A nanobody against bacterial adenylyl-sulfate kinase, edit by edit

The surface this nanobody covers on bacterial adenylyl-sulfate kinase is made of loops and short stretches of helix, with charged side chains set among hydrophobic ones. The binder reaches it with its loops CDR1, CDR2 and CDR3. Every structure and outcome here is computed, with no laboratory measurement behind it.

Target sequence: MSNIFRYNFNISKADRQRIHKHKAFLVLFTGLSCSGKSSIANALELKLNHLNVSTYTLDGDNIRLGISNDLGFSAEDRTENVRRIAEIGNLFIDAGVVTLACFVSPYIKDRDNVKKIVGHDNYIEIFVNTSLEECERRDTKGLYKKARKGEIKNMTGISAPYEIPVSPDLEIDTVKDSIDKSVDKIFKLLEKKLYE

Starting binder sequence: QVQLQESGGGLVQPGGSLRLSCAASGLTLPAIAMSWYRQAPGKERELVATTARNPRKKQYADSVKGRFTISRDNAKNTVSLQMNSLKPEDTAVYYCNLEYLENDVEYDYWGQGTQVTVSS

A model of the two together, with the target as the first chain:
């Protein structure tokens, strides 16, 4: 039993959602590097903002350089970093902000832990399904070229595993669908949850 | 392009001290972690010491605890390893390693190595 006692504040998540005129939750984008995750997430956030939805995007680099600046790349540190991201996301959700998280997040157990922390009803998983071959062909930042040269440690899909989501809420085929089509599919999913 | 250069190796008697230094160039963002590894002849490379960007987070191999001290200078992009009470078992090539993150991609850069020999 904890020695910490919870204080009951009068303003709740529901009150904040009433002010925002929409519900809040976490949208996790997972997929390989160069899959198009960030382009789709950015375009979705623009659409949501135009519709007066309050959003915030959690940036992995900023997290690692700030709140997680005591962590390296060990397995224990990766798990702790994911836990911190989930707890930050939980605070944004409680503030009534739709939270977008765009990470490779290669392991099912880590994505499951995010879902556990924010709660099942607050977690939407978008799998940006671009094959390794296509990600390598795109290689817009030269990441796969660097990985083949050994300059990148634990490059997902090359020298580290990527565990495909078992039951994502939506799977996006970036070869078939444009960014705009992908955003439309995601928004149809979110619209029900935003305004129910 | 990120490059690492080690210095400070050499020959020393048992019980002596050496200070290794590693200078990083080509960084556009702060390093996540900087580390020293070593590889003795016929053995696998092993972690000696590591330090996160937060200077309170340091880790040492059990075999060097209390004898070696890692430090980094973020303004100069350098990491140092103060090695005291050296033993023949510390003889190895010492490598600087830099863990770097950009756009959610982890980079792993290595120096060329510097020889440390502990012999009477």
């Amino acid at each position: 039993m904890s020695n910490i006692f919870r204080y009951n504040f009068n303003i709740s998540k529901a009150d904040r959602q009433r002010i925002h005129k929409h519900k809040a939750f976490l949208v996790l984008f997972t997929g390989l590097s160069c899959s198009g995750k960030s382009s789709i997430a950015n375009a979705l956030e623009l659409k949501l903002n135009h519709l007066n939805v309050s959003t915030y995007t959690l940036d992995g680099d900023n997290i690692r350089l700030g709140i997680s600046n005591d962590l390296g790349f060990s397995a224990e540190d990766r798990t702790e970093n994911v836990r911190r991201i989930a707890e930050i996301g939980n605070l944004f959700i409680d503030a009534g902000v739709v939270t977008l998280a765009c990470f490779v997040s290669p392991y099912i157990k880590d994505r499951d832990n995010v879902k556990k922390i924010v709660g099942h009803d607050n977690y939407i998983e978008i799998f940006v399904n671009t094959s390794l071959e296509e990600c390598e062909r795109r290689d817009t930042k030269g990441l796969y070229k660097k990985a083949r040269k050994g300059e990148i440690k634990n490059m997902t899909g090359i020298s580290a595993p990527y565990e495909i989501p078992v039951s994502p809420d939506l799977e996006i085929d970036t070869v078939k669908d444009s960014i705009d089509k992908s955003v439309d599919k995601i928004f149809k999913l979110l619209e029900k949850k935003l305004y129910e | 392009q990120v490059q690492l250069q080690e210095s400070g190796g050499g020959l020393v008697q048992p019980g002596g001290s050496l200070r290794l230094s590693c200078a990083a160039s080509g960084l556009t963002l702060p390093a996540i972690a900087m580390s020293w590894y070593r590889q003795a002849p016929g053995k696998e490379r092993e972690l000696v010491a590591t330090t996160a960007r937060n200077p309170r987070k340091k880790q040492y191999a059990d075999s060097v605890k209390g004898r070696f001290t890692i430090s980094r200078d973020n303004a100069k992009n350098t990491v140092s390893l103060q090695m005291n009470s050296l033993k023949p078992e510390d003889t190895a090539v010492y490598y600087c390693n830099l863990e770097y993150l950009e756009n959610d991609v982890e980079y792993d850069y290595w120096g060329q190595g510097t020889q440390v020999t502990v012999s009477s």

Residues are numbered sequentially along each chain, not by an antibody scheme.

1. The edit D104G removes a CDR3 side chain. The binder's Asp104 hydrogen bonds through its backbone to the target's Asp61, and also bonds to the backbone of the target's Val104. In which direction does this push predicted binding? Nowhere; it stays about level. Glycine keeps the bond to Asp61 and loses the other, which suggests that the aspartate side chain adds little on balance. The starting design stays.

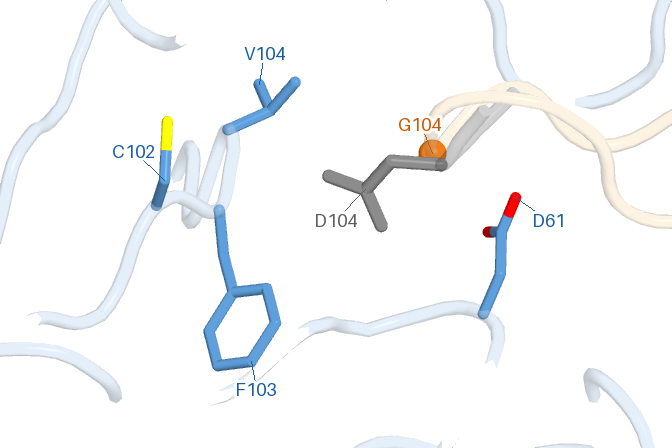
D104G beside the target's Asp61 and Val104, with the old side chain gray, the new one orange and target residues blue. Here and below, any dashes link polar atoms that lie close in one sampled model; the discussion ignores those that don't recur across predictions.

2. The binder's Glu106 packs against the target's Phe73, forms a salt bridge with Arg78 and pairs backbones with Lys153. How does E106V rate as a change to predicted binding? Harmful, most likely. The variant has no reliable bound structure and is dropped. Valine is short and uncharged, so it presumably leaves the target's Arg78 without a partner.

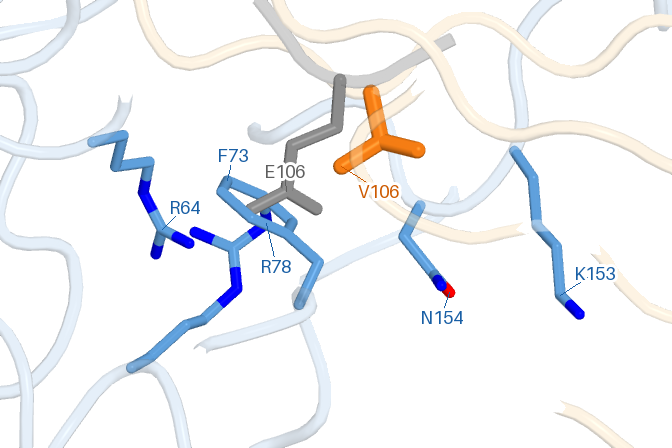
E106V with the target's Phe73, Arg78 and Lys153.

3. This variant combines R53H, V105A, Y107W and D108G. The binder's Arg53 hydrogen bonds to the backbone of the target's Leu65. In CDR3, Val105 lies against the target's Leu143 and Ile152, Tyr107 against Ile152, and Asp108 against Lys153. Is the binder predicted to be weaker or stronger? Weaker, and the edits are discarded. Its placement is uncertain, and no edit can be blamed alone. Alanine may cover the hydrophobic patch too thinly, or glycine may loosen the loop.

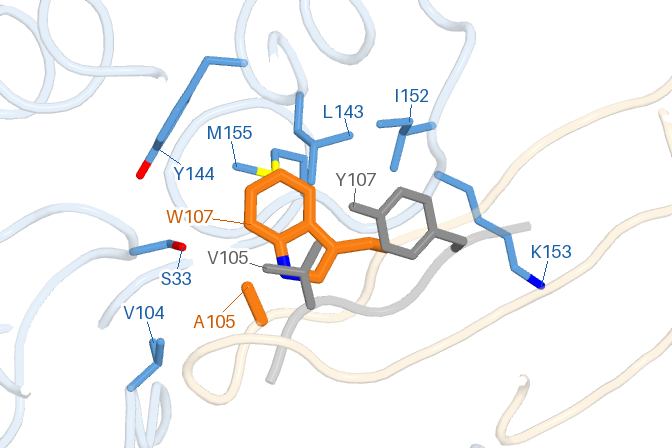
Y107W and V105A near the target's Leu143, Ile152 and Lys153.

4. Here the edits are A52K, E99L, V105Q and E106Y. The binder's Ala52 touches the target's Asp70, and Val105 touches Leu143 and Ile152. The binder's Glu99 and Glu106 both rest on the target's Phe73, forming salt bridges with Lys153 and Arg78 respectively. Which way does predicted binding move? Downward, with no dependable pose, so the starting design remains. Losing Glu106 could be enough, given variant 2, but the set also removes another acid and puts a polar side chain against hydrophobic ones.

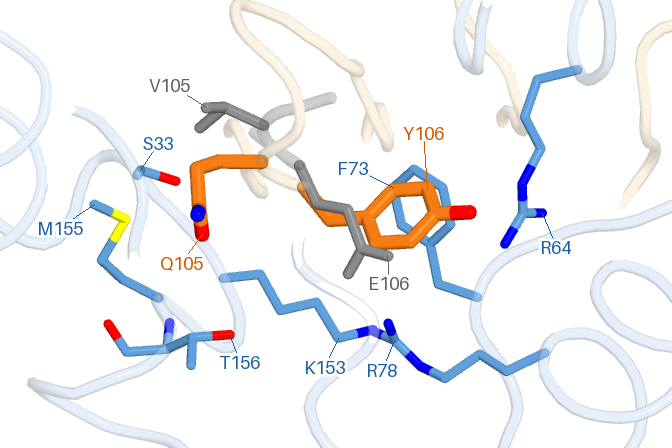
E106Y and V105Q laid onto the earlier design's pose, with the target's Phe73, Arg78, Lys153 and Met155.

5. A52L enlarges the CDR2 alanine that touches the target's Asp70. What is the verdict on its modelled binding? Beneficial, most likely. Leu52 keeps that contact and reaches the target's Leu71, while the binder's Tyr107 picks up the target's Leu143. The longer hydrophobic side chain probably fills space that alanine leaves open along this loop. This becomes the best design so far.

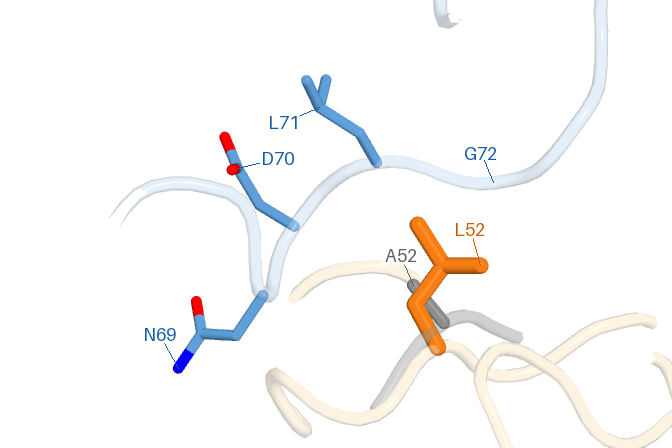
A52L against the target's Asn69, Asp70, Leu71 and Gly72.

6. E102Q takes the charge off the binder's Glu102, a CDR3 residue with no consistent target contact. Weaker or stronger, in the prediction? Neither. Gln102 only grazes the target's Asp61, so the position seems too peripheral for this change to matter. The edit is not kept.

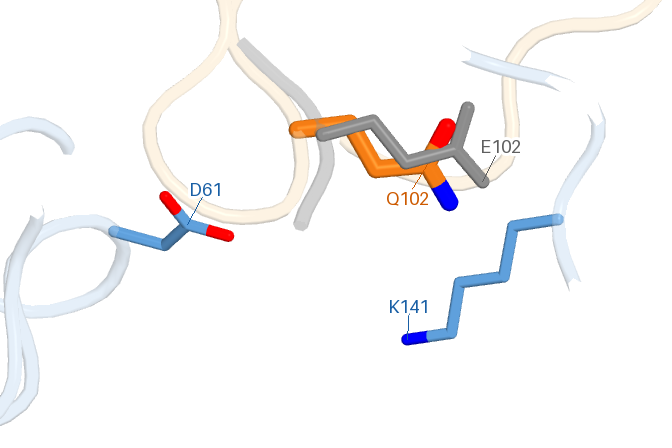
E102Q with the target's Asp61 and Lys141.

7. The binder's Leu101 leans on the target's Arg64, and L101M swaps it for a more flexible side chain of similar size. Where does that send predicted binding? Nowhere in particular. Met101 touches the target's Phe73 as well as Arg64, yet the added contact brings no clear gain. Either hydrophobic residue appears to serve, and leucine stays.

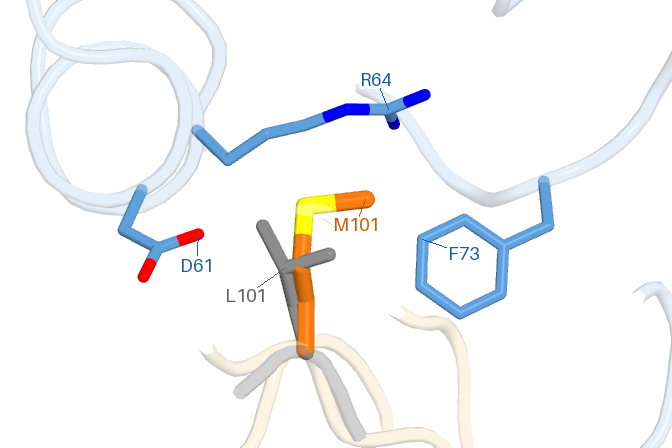
L101M near the target's Asp61, Arg64 and Phe73.

8. In CDR1, I32G strips away the isoleucine that sits against the target's Phe73. How should its expected effect on binding be rated? Harmful, most likely. The model cannot place this variant with confidence, and Ile32 is retained. A branched hydrocarbon side chain suits an aromatic ring, whereas glycine probably leaves a gap and a floppier loop.

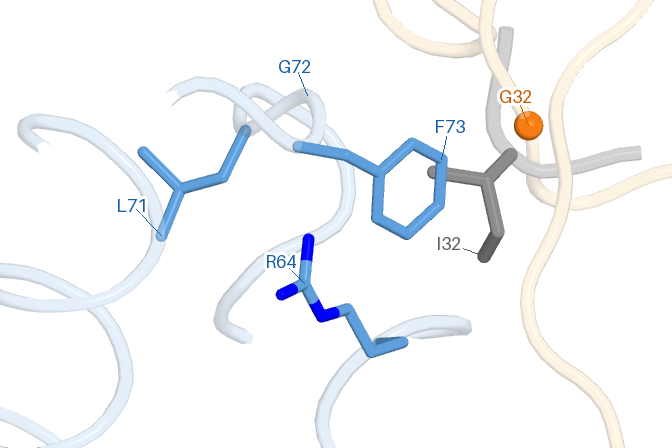
I32G with the target's Arg64, Leu71, Gly72 and Phe73.

9. K57R and E106K arrive together. The binder's Lys57 lies on the target's Asp70, while Glu106 touches Phe73 and pairs with the charge of Arg78. Does the binder come out weaker or stronger in the model? Weaker, without a trustworthy pose, and both edits are dropped. K57R preserves a charge, but E106K puts a positive one beside the target's Arg78. That reversal is the likelier cause, though this pair cannot prove it.

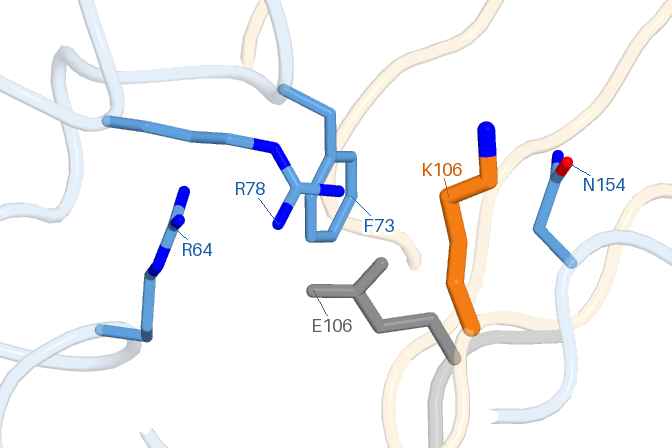
E106K with the target's Arg64, Phe73 and Arg78.

10. The binder's Asn54, in CDR2, nestles against the target's Asn69 and Asp70, hydrogen bonding to Asn69 both backbone to backbone and through a side chain. In which direction does N54K push predicted binding? Downward. No convincing complex emerges, so Asn54 stays. A lysine might seem a good partner for the target's Asp70, but the site apparently prefers the short amide and its hydrogen bonding geometry.

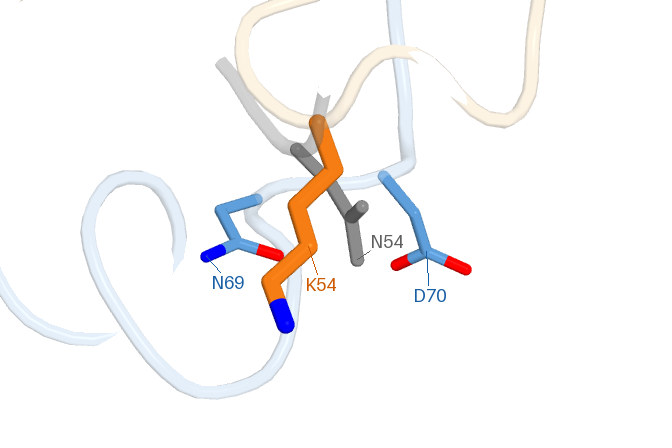
N54K beside the target's Asn69 and Asp70.

11. This variant carries I32Y, K57N, D104L and Y107V. The binder's Ile32 contacts the target's Phe73, Lys57 contacts Asp70, and Tyr107 contacts Leu143 and Ile152. The binder's Asp104 touches the target's Val104 and bonds to its backbone. How does the set rate for predicted binding? Very harmful, most likely, and it is rejected. With no credible pose, the cause stays open. Tyrosine could crowd the target's Phe73, leucine could fit poorly among polar backbone groups, and valine could fall short of the hydrophobic patch.

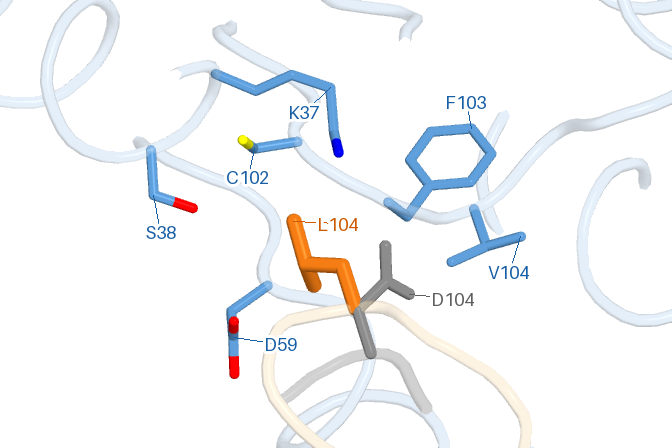
D104L among the target's Asp59, Cys102, Phe103 and Val104.

12. L29R and R53I give CDR1 a positive charge and take one from CDR2. The binder's Leu29 rests on the target's Leu65, and Arg53 now lies along Leu65 and Asn69. Is predicted binding weaker or stronger? Much stronger, making this the best design so far. Arg29 still touches the target's Leu65 and adds a salt bridge with Asp61. Ile53 keeps the contacts of the arginine it replaces, while the binder's Pro30 loses touch with Leu65. Isoleucine may be the better cover for that leucine, and the salt bridge may help, but their shares cannot be separated.

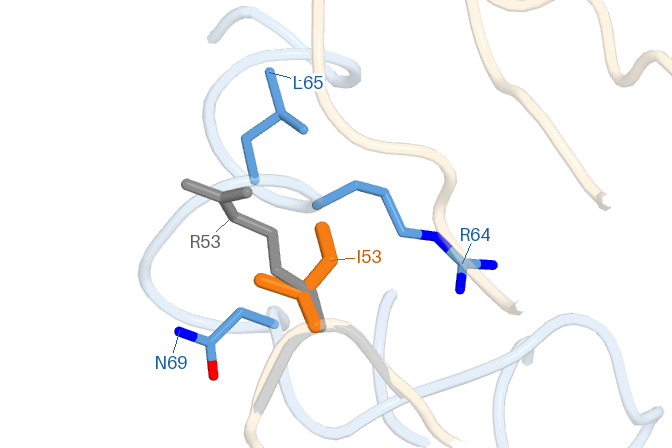
R53I with the target's Arg64, Leu65 and Asn69.

13. The edits are K57T, E102Y, D104N and V105I. The binder's Lys57 touches the target's Asp70, Glu102 brushes Asp61, and Val105 now meets Ile152 and Met155. The binder's Asp104 bonds to the target's Asp61 and Val104 and touches Phe103, but its negative charge lies close to that of Asp61. Which way does computed binding go? Upward, and all the edits join the best design so far. Asn104 keeps the backbone bond to the target's Asp61 and bonds to the backbone of Cys102. Ile105 covers the target's Leu143 and Ile152, while Thr57 and Tyr102 touch what their predecessors did. Elsewhere, the binder's Ile32 reaches the target's Arg64, Asp108 pairs backbones with Glu151, and Leu101 loses contact with Phe73. Less repulsion and fuller packing are plausible contributors, although removing the same charge in variant 1 is not enough by itself.

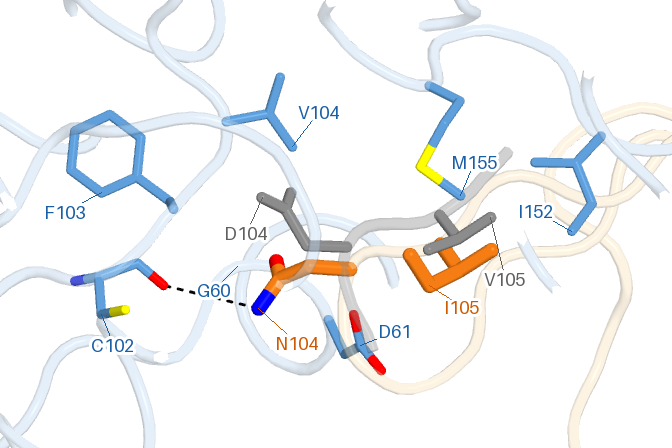
D104N and V105I with the target's Asp61, Cys102, Val104, Ile152 and Met155.

14. This variant makes R29Y, T57R, Y102E and N103S. The binder's Arg29 touches the target's Leu65 and forms a salt bridge with Asp61, and Thr57 sits on Asp70. The binder's Tyr102 skims the target's Asp61, to which the backbone of Asn103 bonds. What is the likely effect on modelled binding? Harmful, so the set is dropped. Arg57 gains a bond to the backbone of the target's Asp70 and a salt bridge with Asp77, Glu99 pairs with the target's Lys153, and Ser103 keeps the backbone bond. However, Tyr29 holds only the target's Leu65, Glu102 returns an acid near Asp61, and the binder loses the links from Asn104 to Cys102 and Asp108 to Lys153. New salt bridges evidently guarantee nothing, and the contacts single out no culprit.

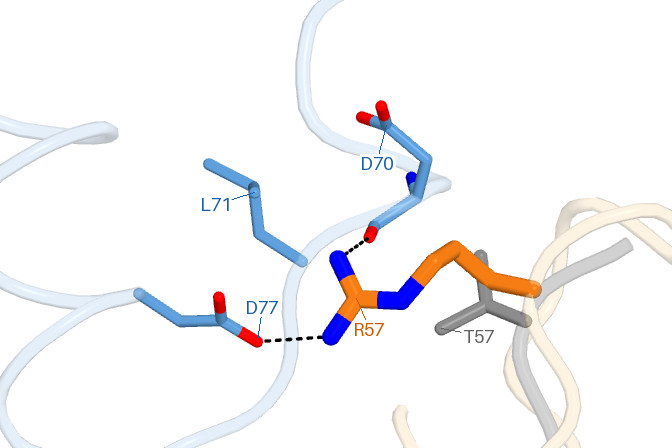
T57R near the target's Asp70, Leu71 and Asp77.

15. R29N and N103H alter the binder's Arg29, which touches the target's Leu65 and pairs with Asp61, and Asn103, whose backbone bonds to Asp61. Weaker or stronger, by prediction? Neither, and the edits are not adopted. His103 preserves the backbone bond, and Asn29 touches the target's Leu65 without the salt bridge. The binder's Pro30 regains Leu65, while Ile32 loses the target's Arg64. Unless these changes compensate, the salt bridge is dispensable, which hints that R53I matters in variant 12.

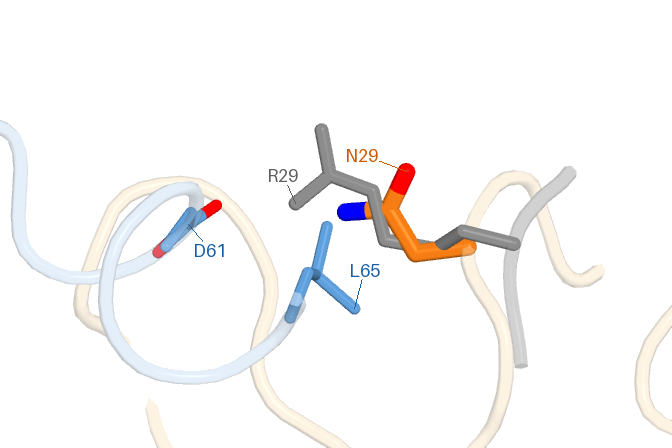
R29N with the target's Asp61 and Leu65.

The best design overall is variant 13, carrying L29R, A52L, R53I, K57T, E102Y, D104N and V105I. It is predicted to bind far better than the starting design, with a confidently modelled interface.

Final binder sequence: QVQLQESGGGLVQPGGSLRLSCAASGLTRPAIAMSWYRQAPGKERELVATTLINPRTKQYADSVKGRFTISRDNAKNTVSLQMNSLKPEDTAVYYCNLEYLYNNIEYDYWGQGTQVTVSS

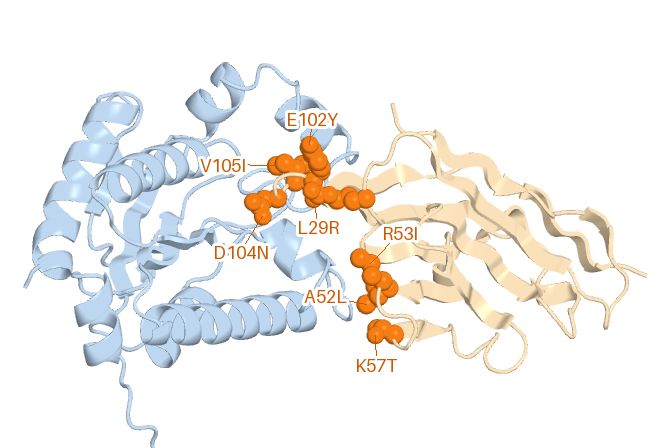
The whole final complex, with the target pale blue, the binder pale orange and side chains that differ from the start as orange spheres.

For this target, the predictions favor a binder with glutamate at 106 facing the target's Arg78, asparagine at 54 bonding to Asn69, and isoleucine at 32 against Phe73. They also favor leucine at 52 along the target's Asp70 and Leu71. On evidence from combined edits only, they favor isoleucine at 53 over the target's Leu65, isoleucine at 105 over Leu143 and Ile152, and neutral asparagine at 104 near Asp61. Binder positions 29, 102 and 103 look more tolerant, and 101 accepts leucine or methionine. The changes to avoid are removing or reversing the charge at 106, putting lysine at 54, and stripping the side chain from 32.